# Side-chain edits in a minibinder against a DUF5680 protein

Target, a DUF5680 domain-containing protein from Betaproteobacteria: MTLLASSEFARFLKAAKQATYAGQNDAASVAPLLPGSKQLEFAEGDFFYRDVYVGMCRFVGQEIVYLSGKPVWSMSYSGGLLPDTPQAAAKVIYAFLRTALRALPAAFPVRGPASFEVGSYRYVCQYSGCLGAFQGHEIISGTGFPVYELHFSGGLLA

Starting binder, 89 residues: GLEGIEKMTFEEQKKRAEFLIKKAEKLVSQTTASDEEGLAELKALINEIHAQILYMGAEADSKESSELAAKLKKIVAEYRRLLAAYRAQ

Backbone model:
């Protein structure tokens, strides 16, 4: 029995992402276990998802999926607004990011699609590997200015 | 300030961006590499224009937004040239 062969796992990941970071409200937010962090959770059946991160404009965090209480998959990430990006634009940039992340591909529901555009904003995501062992990055440009980056990696846990 | 950008119509955002760009173009022409205060003011104005254009871009991909972005890029290039000269002193 392999987790990666299960469309159930990929569907759960997509649902968890849409209920947490890609969602429009705080329904998934819980009191964090790590001081100074934010924590989002989602559960369905025997699967449980937790995302914990620190920072605001720049941030670092980790997603973990549990199956019947055992940690089975994770993704770590770091990124945020680029140094020259005005902080006053953070709200509009992250609103676009959330929209792009809701369009995540069913076969690799880790971040957003290979490309996604609204208005003059463009999201691109590149990765190597598979859901069991991957690394990648995503960037956003707005009106031809690079404004955001994030690097991520993860996969199955032993 | 910038807190009100999201309440503005696209036309209001465009007029504000045009005004700020004209102000920045004038400031670039008046600022020398030895003018630390002028460089700081220019940097702040660039950030303000950049944020305004980024809010406009969320509404639509328009020729007007692209033209304003091109003007900002020229202002940024002049700023970077002046800043490099300032640091070389």
């Amino acid at each position: 029995m392999t987790l990666l062969a299960s469309s159930e796992f990929a569907r759960f990941l997509k649902a968890a992402k849409q209920a947490t970071y890609a969602g429009q409200n705080d329904a998934a937010s819980v009191a964090p276990l790590l001081p100074g962090s934010k924590q989002l959770e989602f559960a369905e059946g025997d699967f449980f998802y937790r995302d914990v991160y620190v920072g605001m404009c720049r941030f670092v965090g980790q997603e973990i999926v549990y199956l019947s209480g055992k940690p089975v998959w994770s993704m770590s990430y770091s990124g945020g607004l680029l140094p020259d990006t005005p902080q006053a634009a953070a709200k509009v940039i992250y609103a676009f990011l959330r929209t792009a992340l809701r369009a995540l591909p069913a076969a690799f529901p880790v971040r957003g699609p290979a490309s996604f555009e609204v208005g003059s904003y463009r999201y691109v995501c590149q990765y190597s590997g598979c859901l069991g062992a991957f690394q990648g990055h995503e960037i956003i440009s707005g009106t031809g200015f690079p404004v955001y980056e994030l690097h991520f990696s993860g996969g199955l846990l032993a | 300030g910038l807190e009100g950008i999201e309440k503005m119509t696209f036309e209001e955002q465009k007029k504000r961006a045009e005004f700020l760009i004209k102000k920045a173009e004038k400031l670039v022409s008046q600022t020398t590499a030895s003018d630390e205060e002028g460089l700081a003011e220019l940097k702040a104005l660039i950030n303000e224009i950049h944020a305004q254009i980024l809010y406009m871009g969320a509404e639509a991909d328009s020729k007007e937004s692209s033209e304003l972005a091109a003007k900002l890029k020229k202002i940024v290039a002049e700023y970077r040239r002046l800043l490099a000269a300032y640091r070389a002193q």

The binder's second helix lies across a largely nonpolar site that includes target P86, A88, A89, V92, Y121 and V147, and the loop after it meets target G119 and S120. Its third helix covers target F145 and reaches target D84.

All structures and binding outcomes here are predictions, untested by experiment. Each design edits the parent, the best binder up to that point.

## 1. S65→A

Binder S65, in helix 3, only grazes target T143. With alanine, computed binding is essentially unchanged, and the parent stays. A65 makes the same faint contact, suggesting that the hydroxyl adds little.

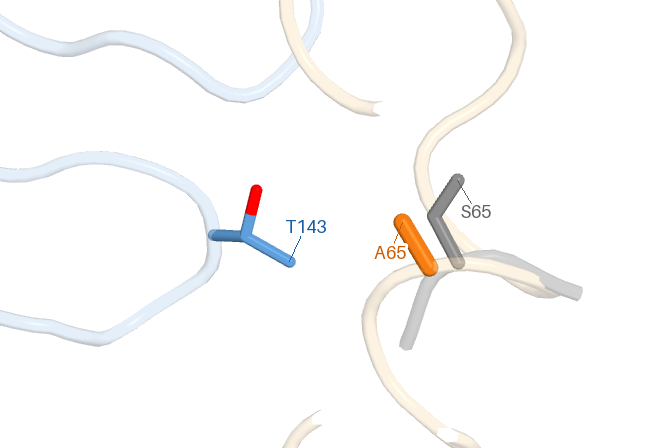
S65→A beside target T143, with the old side chain gray, the new one orange and the target blue. Each close-up shows one of several predicted models, with close polar atoms joined by dashes; the text counts only contacts that most of the models share.

## 2. H50→I

Binder H50, in helix 2, rests against target P86 and F145. The design ranks far worse, and no reliable bound arrangement emerges. Isoleucine is nonpolar like these partners, but its branch close to the backbone may fit poorly between their rings.

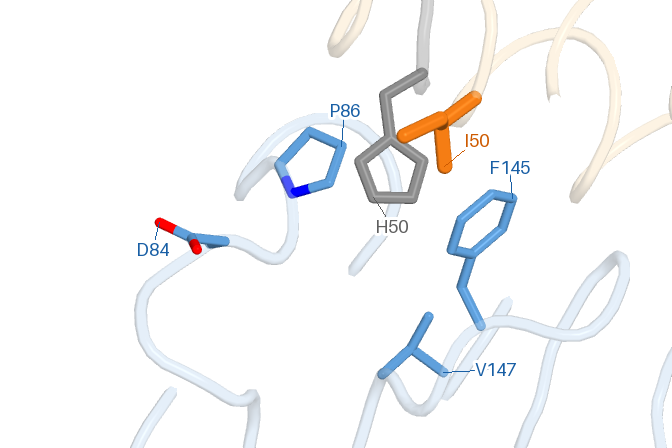
H50→I with target D84, P86, F145 and V147.

## 3. K43→A + A51→S + A69→K

In binder helix 2, K43 brushes target D84 and A51 sits against target P86, while A69 in helix 3 meets target F145. Computed binding drops sharply, leaving the binder's placement uncertain. Polar groups at two nonpolar contacts are a plausible cause, though no single edit can be blamed.

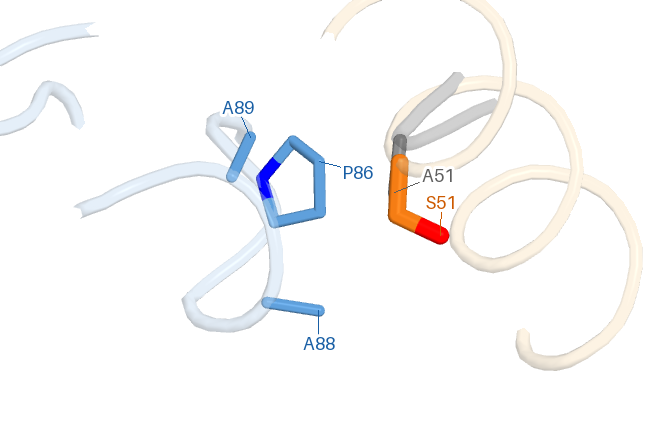
A51→S overlaid on the parent's pose, with target P86, A88 and A89.

## 4. F19→K

Binder F19, in helix 1, has no lasting contact with the target. The design ranks about level with the parent and is not kept. Lysine also stays clear of the target, which probably explains the tolerance.

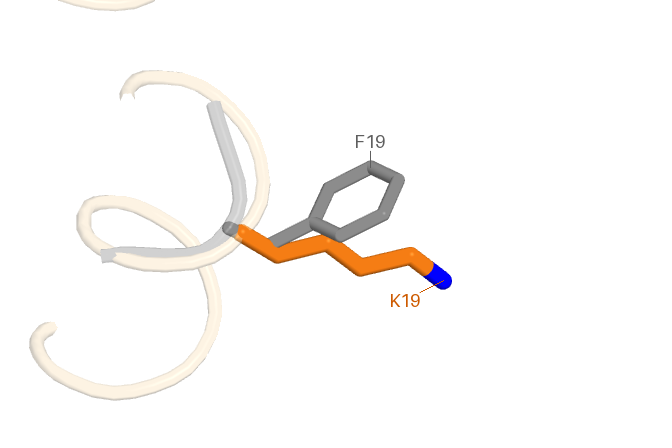
F19→K, with no target residue near enough to show.

## 5. A51→W

The methyl group of binder A51 lies against target P86. Tryptophan makes the modelled interaction much weaker, and no dependable complex is predicted. The large indole probably lacks room where helix 2 approaches the target.

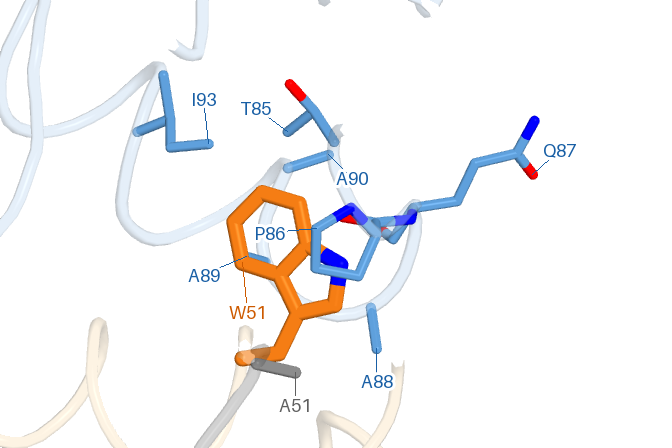
A51→W overlaid on the parent's pose, near target P86, Q87, A88 and A89.

## 6. Q13→Y + S34→E + H50→Q

Binder Q13 in helix 1 and S34 in a loop make no consistent target contact, whereas H50 touches target P86 and F145. The combination ranks far worse and has no well-defined binding position. Replacing the histidine ring with a polar amide is the likeliest cause, although that edit is not isolated.

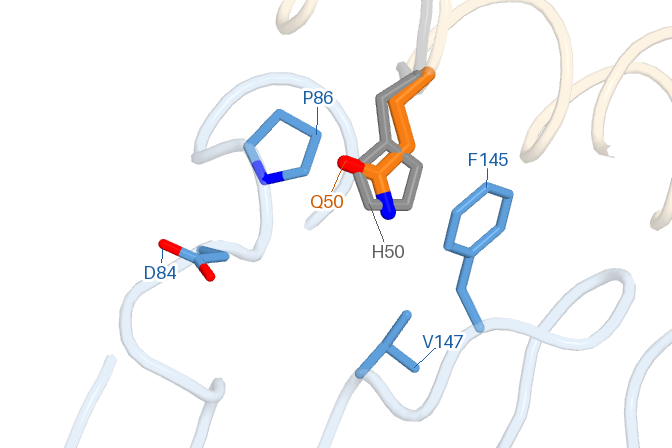
H50→Q with target D84, P86, F145 and V147.

## 7. Q13→L

Binder Q13 lies outside the interface. With leucine, computed binding goes up, and this design becomes the parent. L13 makes no steady contact either, but binder N47 now meets target P86. The effect seems indirect, perhaps through leucine's preference for helices or altered packing within the binder.

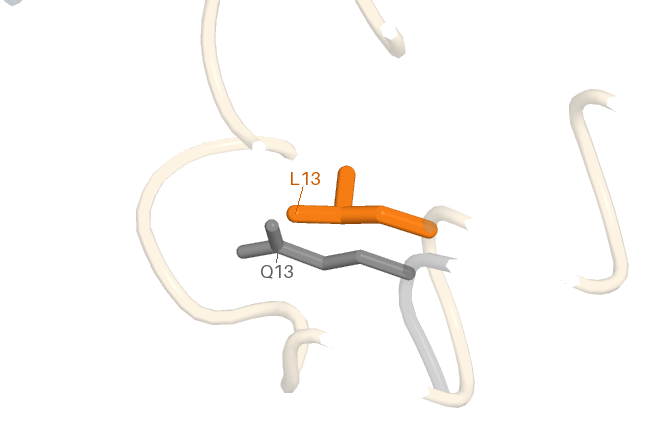
Q13→L, with no target residue in range.

## 8. H50→M

Binder H50 still contacts target P86 and F145. The modelled interaction gets stronger, so methionine is carried forward. M50 keeps both partners. Elsewhere, binder E6 gains contact with target K91, and binder K73 loses a hydrogen bond to the backbone of target G144. A flexible, unbranched, nonpolar chain may settle between the rings more easily than isoleucine or glutamine.

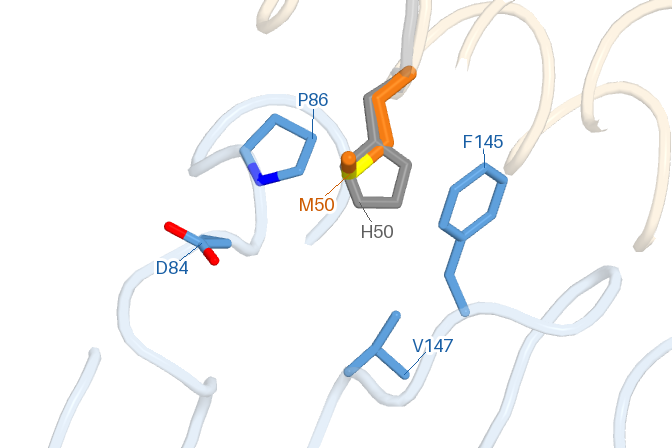
H50→M with target D84, P86, F145 and V147.

## 9. L54→T

Binder L54, in helix 2, nestles among target P86, A89, G142 and V147, and its backbone hydrogen-bonds to target Y121. Computed binding falls steeply, and the binder cannot be placed with confidence. Threonine is probably too short and polar for this hydrophobic pocket.

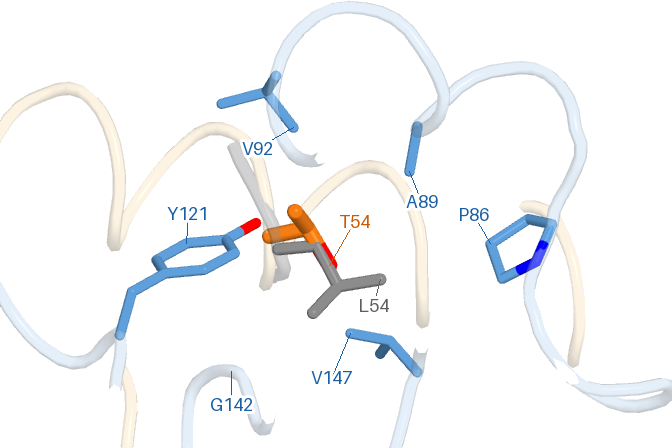
L54→T overlaid on the parent's pose, among target P86, A89, Y121 and V147.

## 10. E6→Q + M50→L + G57→Y

Binder loop residue E6 forms a salt bridge with target K91, and binder M50 contacts target P86 and F145. Binder G57, late in helix 2, hydrogen-bonds through its backbone to target S120. This design ranks much worse, with no trustworthy pose. Tyrosine may crowd the close backbone approach, but the lost charge or leucine's branching could also contribute.

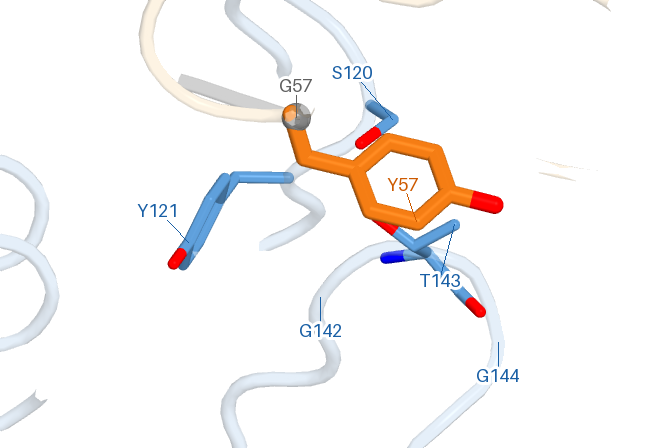
G57→Y overlaid on the parent's pose, near target S120, Y121 and T143.

## 11. L54→G

Binder L54 fills the space among target P86, A89, G142 and V147. Without its side chain, the modelled interaction is far weaker and the complex is poorly defined. Glycine likely leaves the pocket empty and may also loosen the helix.

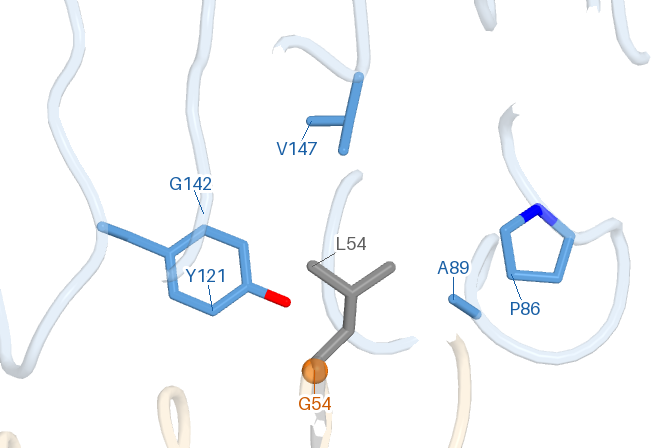
L54→G overlaid on the parent's pose, with target P86, A89, Y121, G142 and V147.

## 12. F19→K + Q52→Y + D61→K

Binder F19 and Q52, in helices 1 and 2, have no regular target partner, while loop residue D61 lies against target G119 and S120. The design ranks better, and all three edits enter the parent.

K61 keeps the G119 contact and forms a salt bridge with target E117, while K19 and Y52 stay off the target. Binder G57 loses part of its hydrogen bonding to target S120, and binder A58 eases away from target Y121. The new charge pairing is a plausible explanation, but the three edits share the credit.

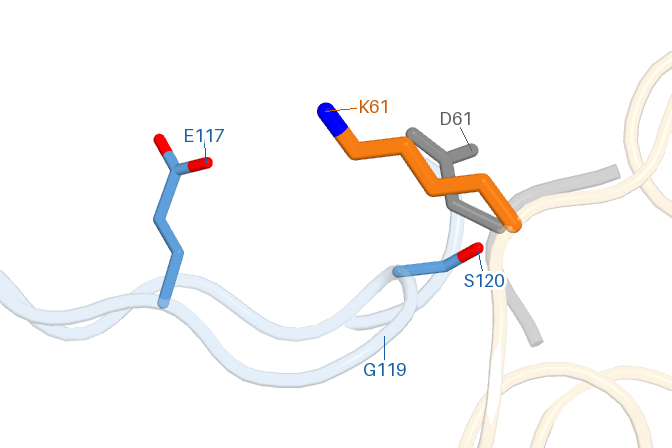
D61→K with target E117, G119 and S120.

## 13. Y55→L + E59→R + A69→L

Binder Y55, in helix 2, hydrogen-bonds to the backbone of target A88 and leans on target A89 and V92. Binder loop residue E59 has no steady partner, and A69 meets target F145. Computed binding goes down heavily.

L55 retains the packing but not the hydrogen bond, L69 adds target T143, and R59 remains free. Binder A58 gains target V92, but the salt bridges from binder E6 and K61 disappear. The missing tyrosine hydroxyl or the added bulk at 69 may shift the binder.

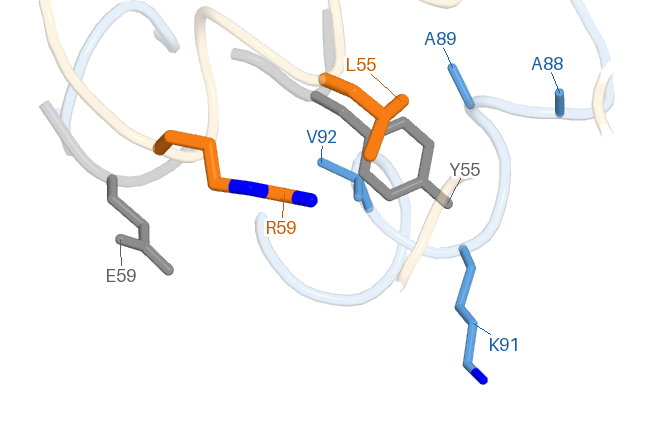
Y55→L + E59→R with target A88, A89, K91 and V92.

## 14. K43→V + E59→T + K73→E

Binder K43 and E59 make no persistent target contact in the parent, and K73 in helix 3 lies along target F145. The modelled interaction weakens. E73 still meets F145, T59 skims target G119, and V43 stays clear. These contacts do not explain the decline.

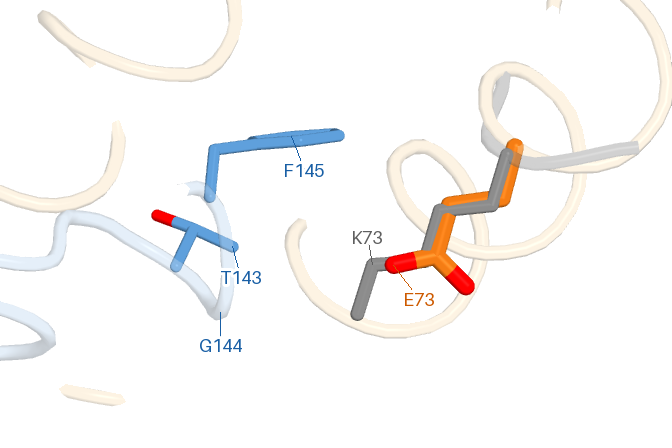
K73→E with target T143, G144 and F145.

## 15. A51→K + E59→S + K61→S

Binder A51 touches target P86, binder E59 is unpaired, and binder K61 engages target E117 and G119. The result ranks worse than the parent. K51 contacts target A88 instead of P86, S59 grazes G119, and S61 keeps G119 without the salt bridge. Either the longer side chain at 51 or the lost charge at 61 could be responsible.

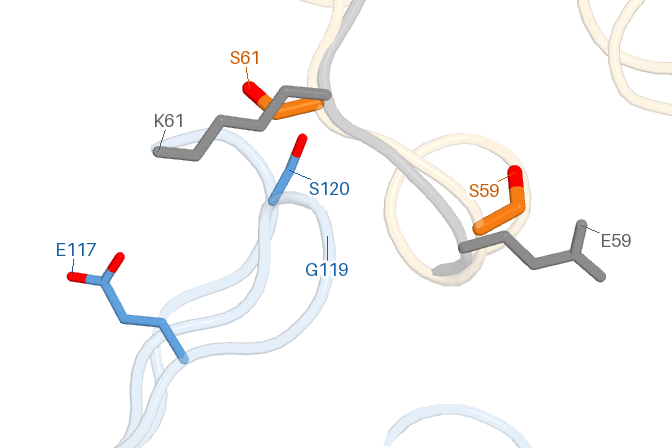
K61→S + E59→S with target E117, G119 and S120.

## 16. A51→M + A58→L + K61→Q

Binder A51 meets target P86, and binder K61 pairs with target E117. A58, in binder helix 2, lightly touches target V92, V118 and Y121. Computed binding is far lower.

M51 spreads over target P86, A88 and A89, L58 presses on target V92, F96 and Y121, and binder K73 regains its bond to target G144. However, Q61 lacks the salt bridge, binder L54 loses target P86, and binder Y55 loses target A89. The larger side chains may prop helix 2 out of position even as they add contacts.

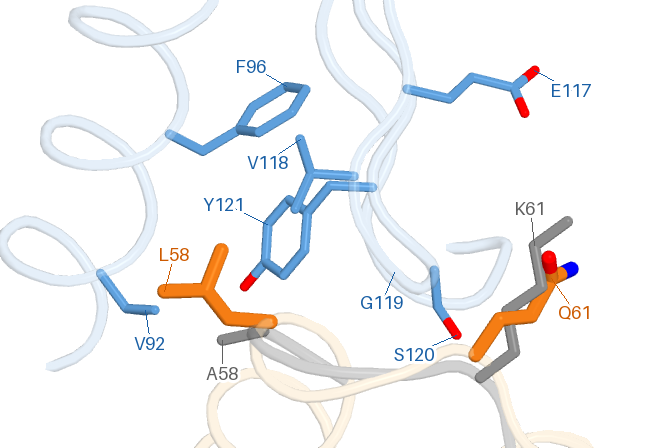
A58→L + K61→Q near target V92, F96, E117, G119 and Y121.

## 17. L54→V

Binder L54 occupies the pocket lined by target P86, A89, G142 and V147. Valine ranks far worse. It keeps A89 and the backbone bond to target Y121, but trades the other partners for packing against target I93 and Y121. The salt bridges from binder E6 and K61 also vanish. Nonpolar character alone appears insufficient without leucine's reach.

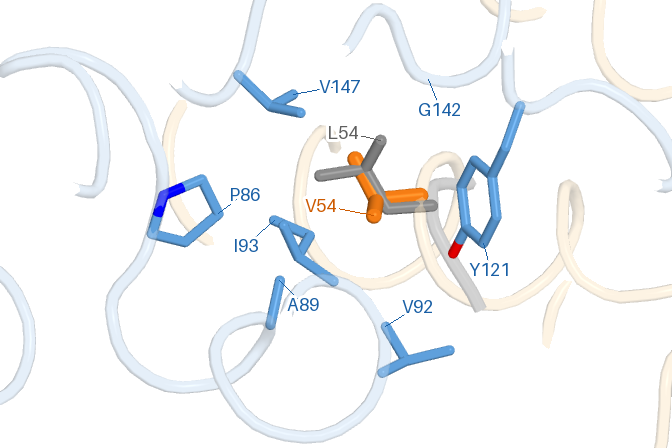
L54→V among target P86, A89, I93, Y121, G142 and V147.

## 18. K73→R

Binder K73 rests on target F145. Computed binding holds about steady, and the parent is retained. R73 keeps F145, adds target G144 and hydrogen-bonds to the backbone of target T143, while binder K61 loses its salt bridge. The changes may offset each other, or that bridge may contribute little.

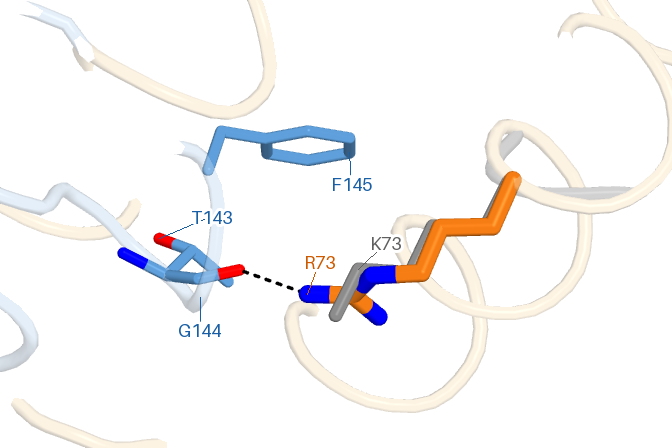
K73→R with target T143, G144 and F145.

## The final design and what the predictions favor

Design 12 is the best overall. It carries Q13→L + F19→K + H50→M + Q52→Y + D61→K, ranks far better than the start and has a confidently predicted interface.

Final binder: GLEGIEKMTFEELKKRAEKLIKKAEKLVSQTTASDEEGLAELKALINEIMAYILYMGAEAKSKESSELAAKLKKIVAEYRRLLAAYRAQ

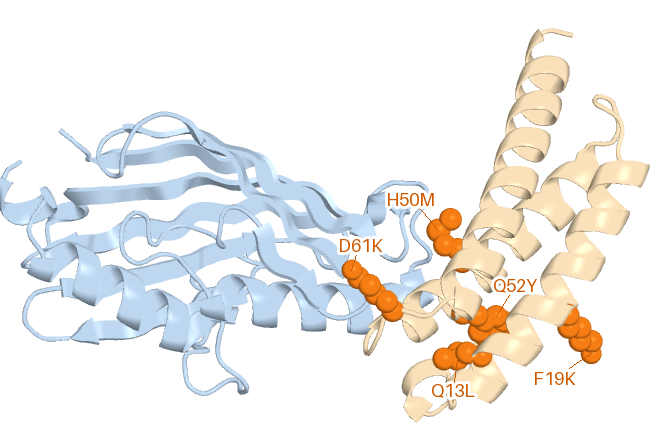
The final complex, with the target pale blue, the binder pale orange and side chains that differ from the start as orange spheres.

The predictions favor a closely fitted helix 2, with leucine at binder position 54 to fill the pocket and methionine at 50 against target P86 and F145. Alanine suits position 51, beside P86. Binder Y55 and G57 supply hydrogen bonds to target A88 and S120, although they, like the small A58, are changed only alongside other edits.

Around this core, binder A69, L72 and K73 cover target F145, with arginine about equally acceptable at 73. At the rim, binder E6, K61 and R80 complement the charges of target K91, E117 and D84, though no design isolates the value of these pairs. Away from the interface, leucine at 13 also raises computed binding.

The predictions argue most clearly against shorter side chains at 54, isoleucine at 50 and tryptophan at 51. Combinations that enlarge the binder's small residues at 51, 57, 58 or 69 also rank worse, even when they make new contacts.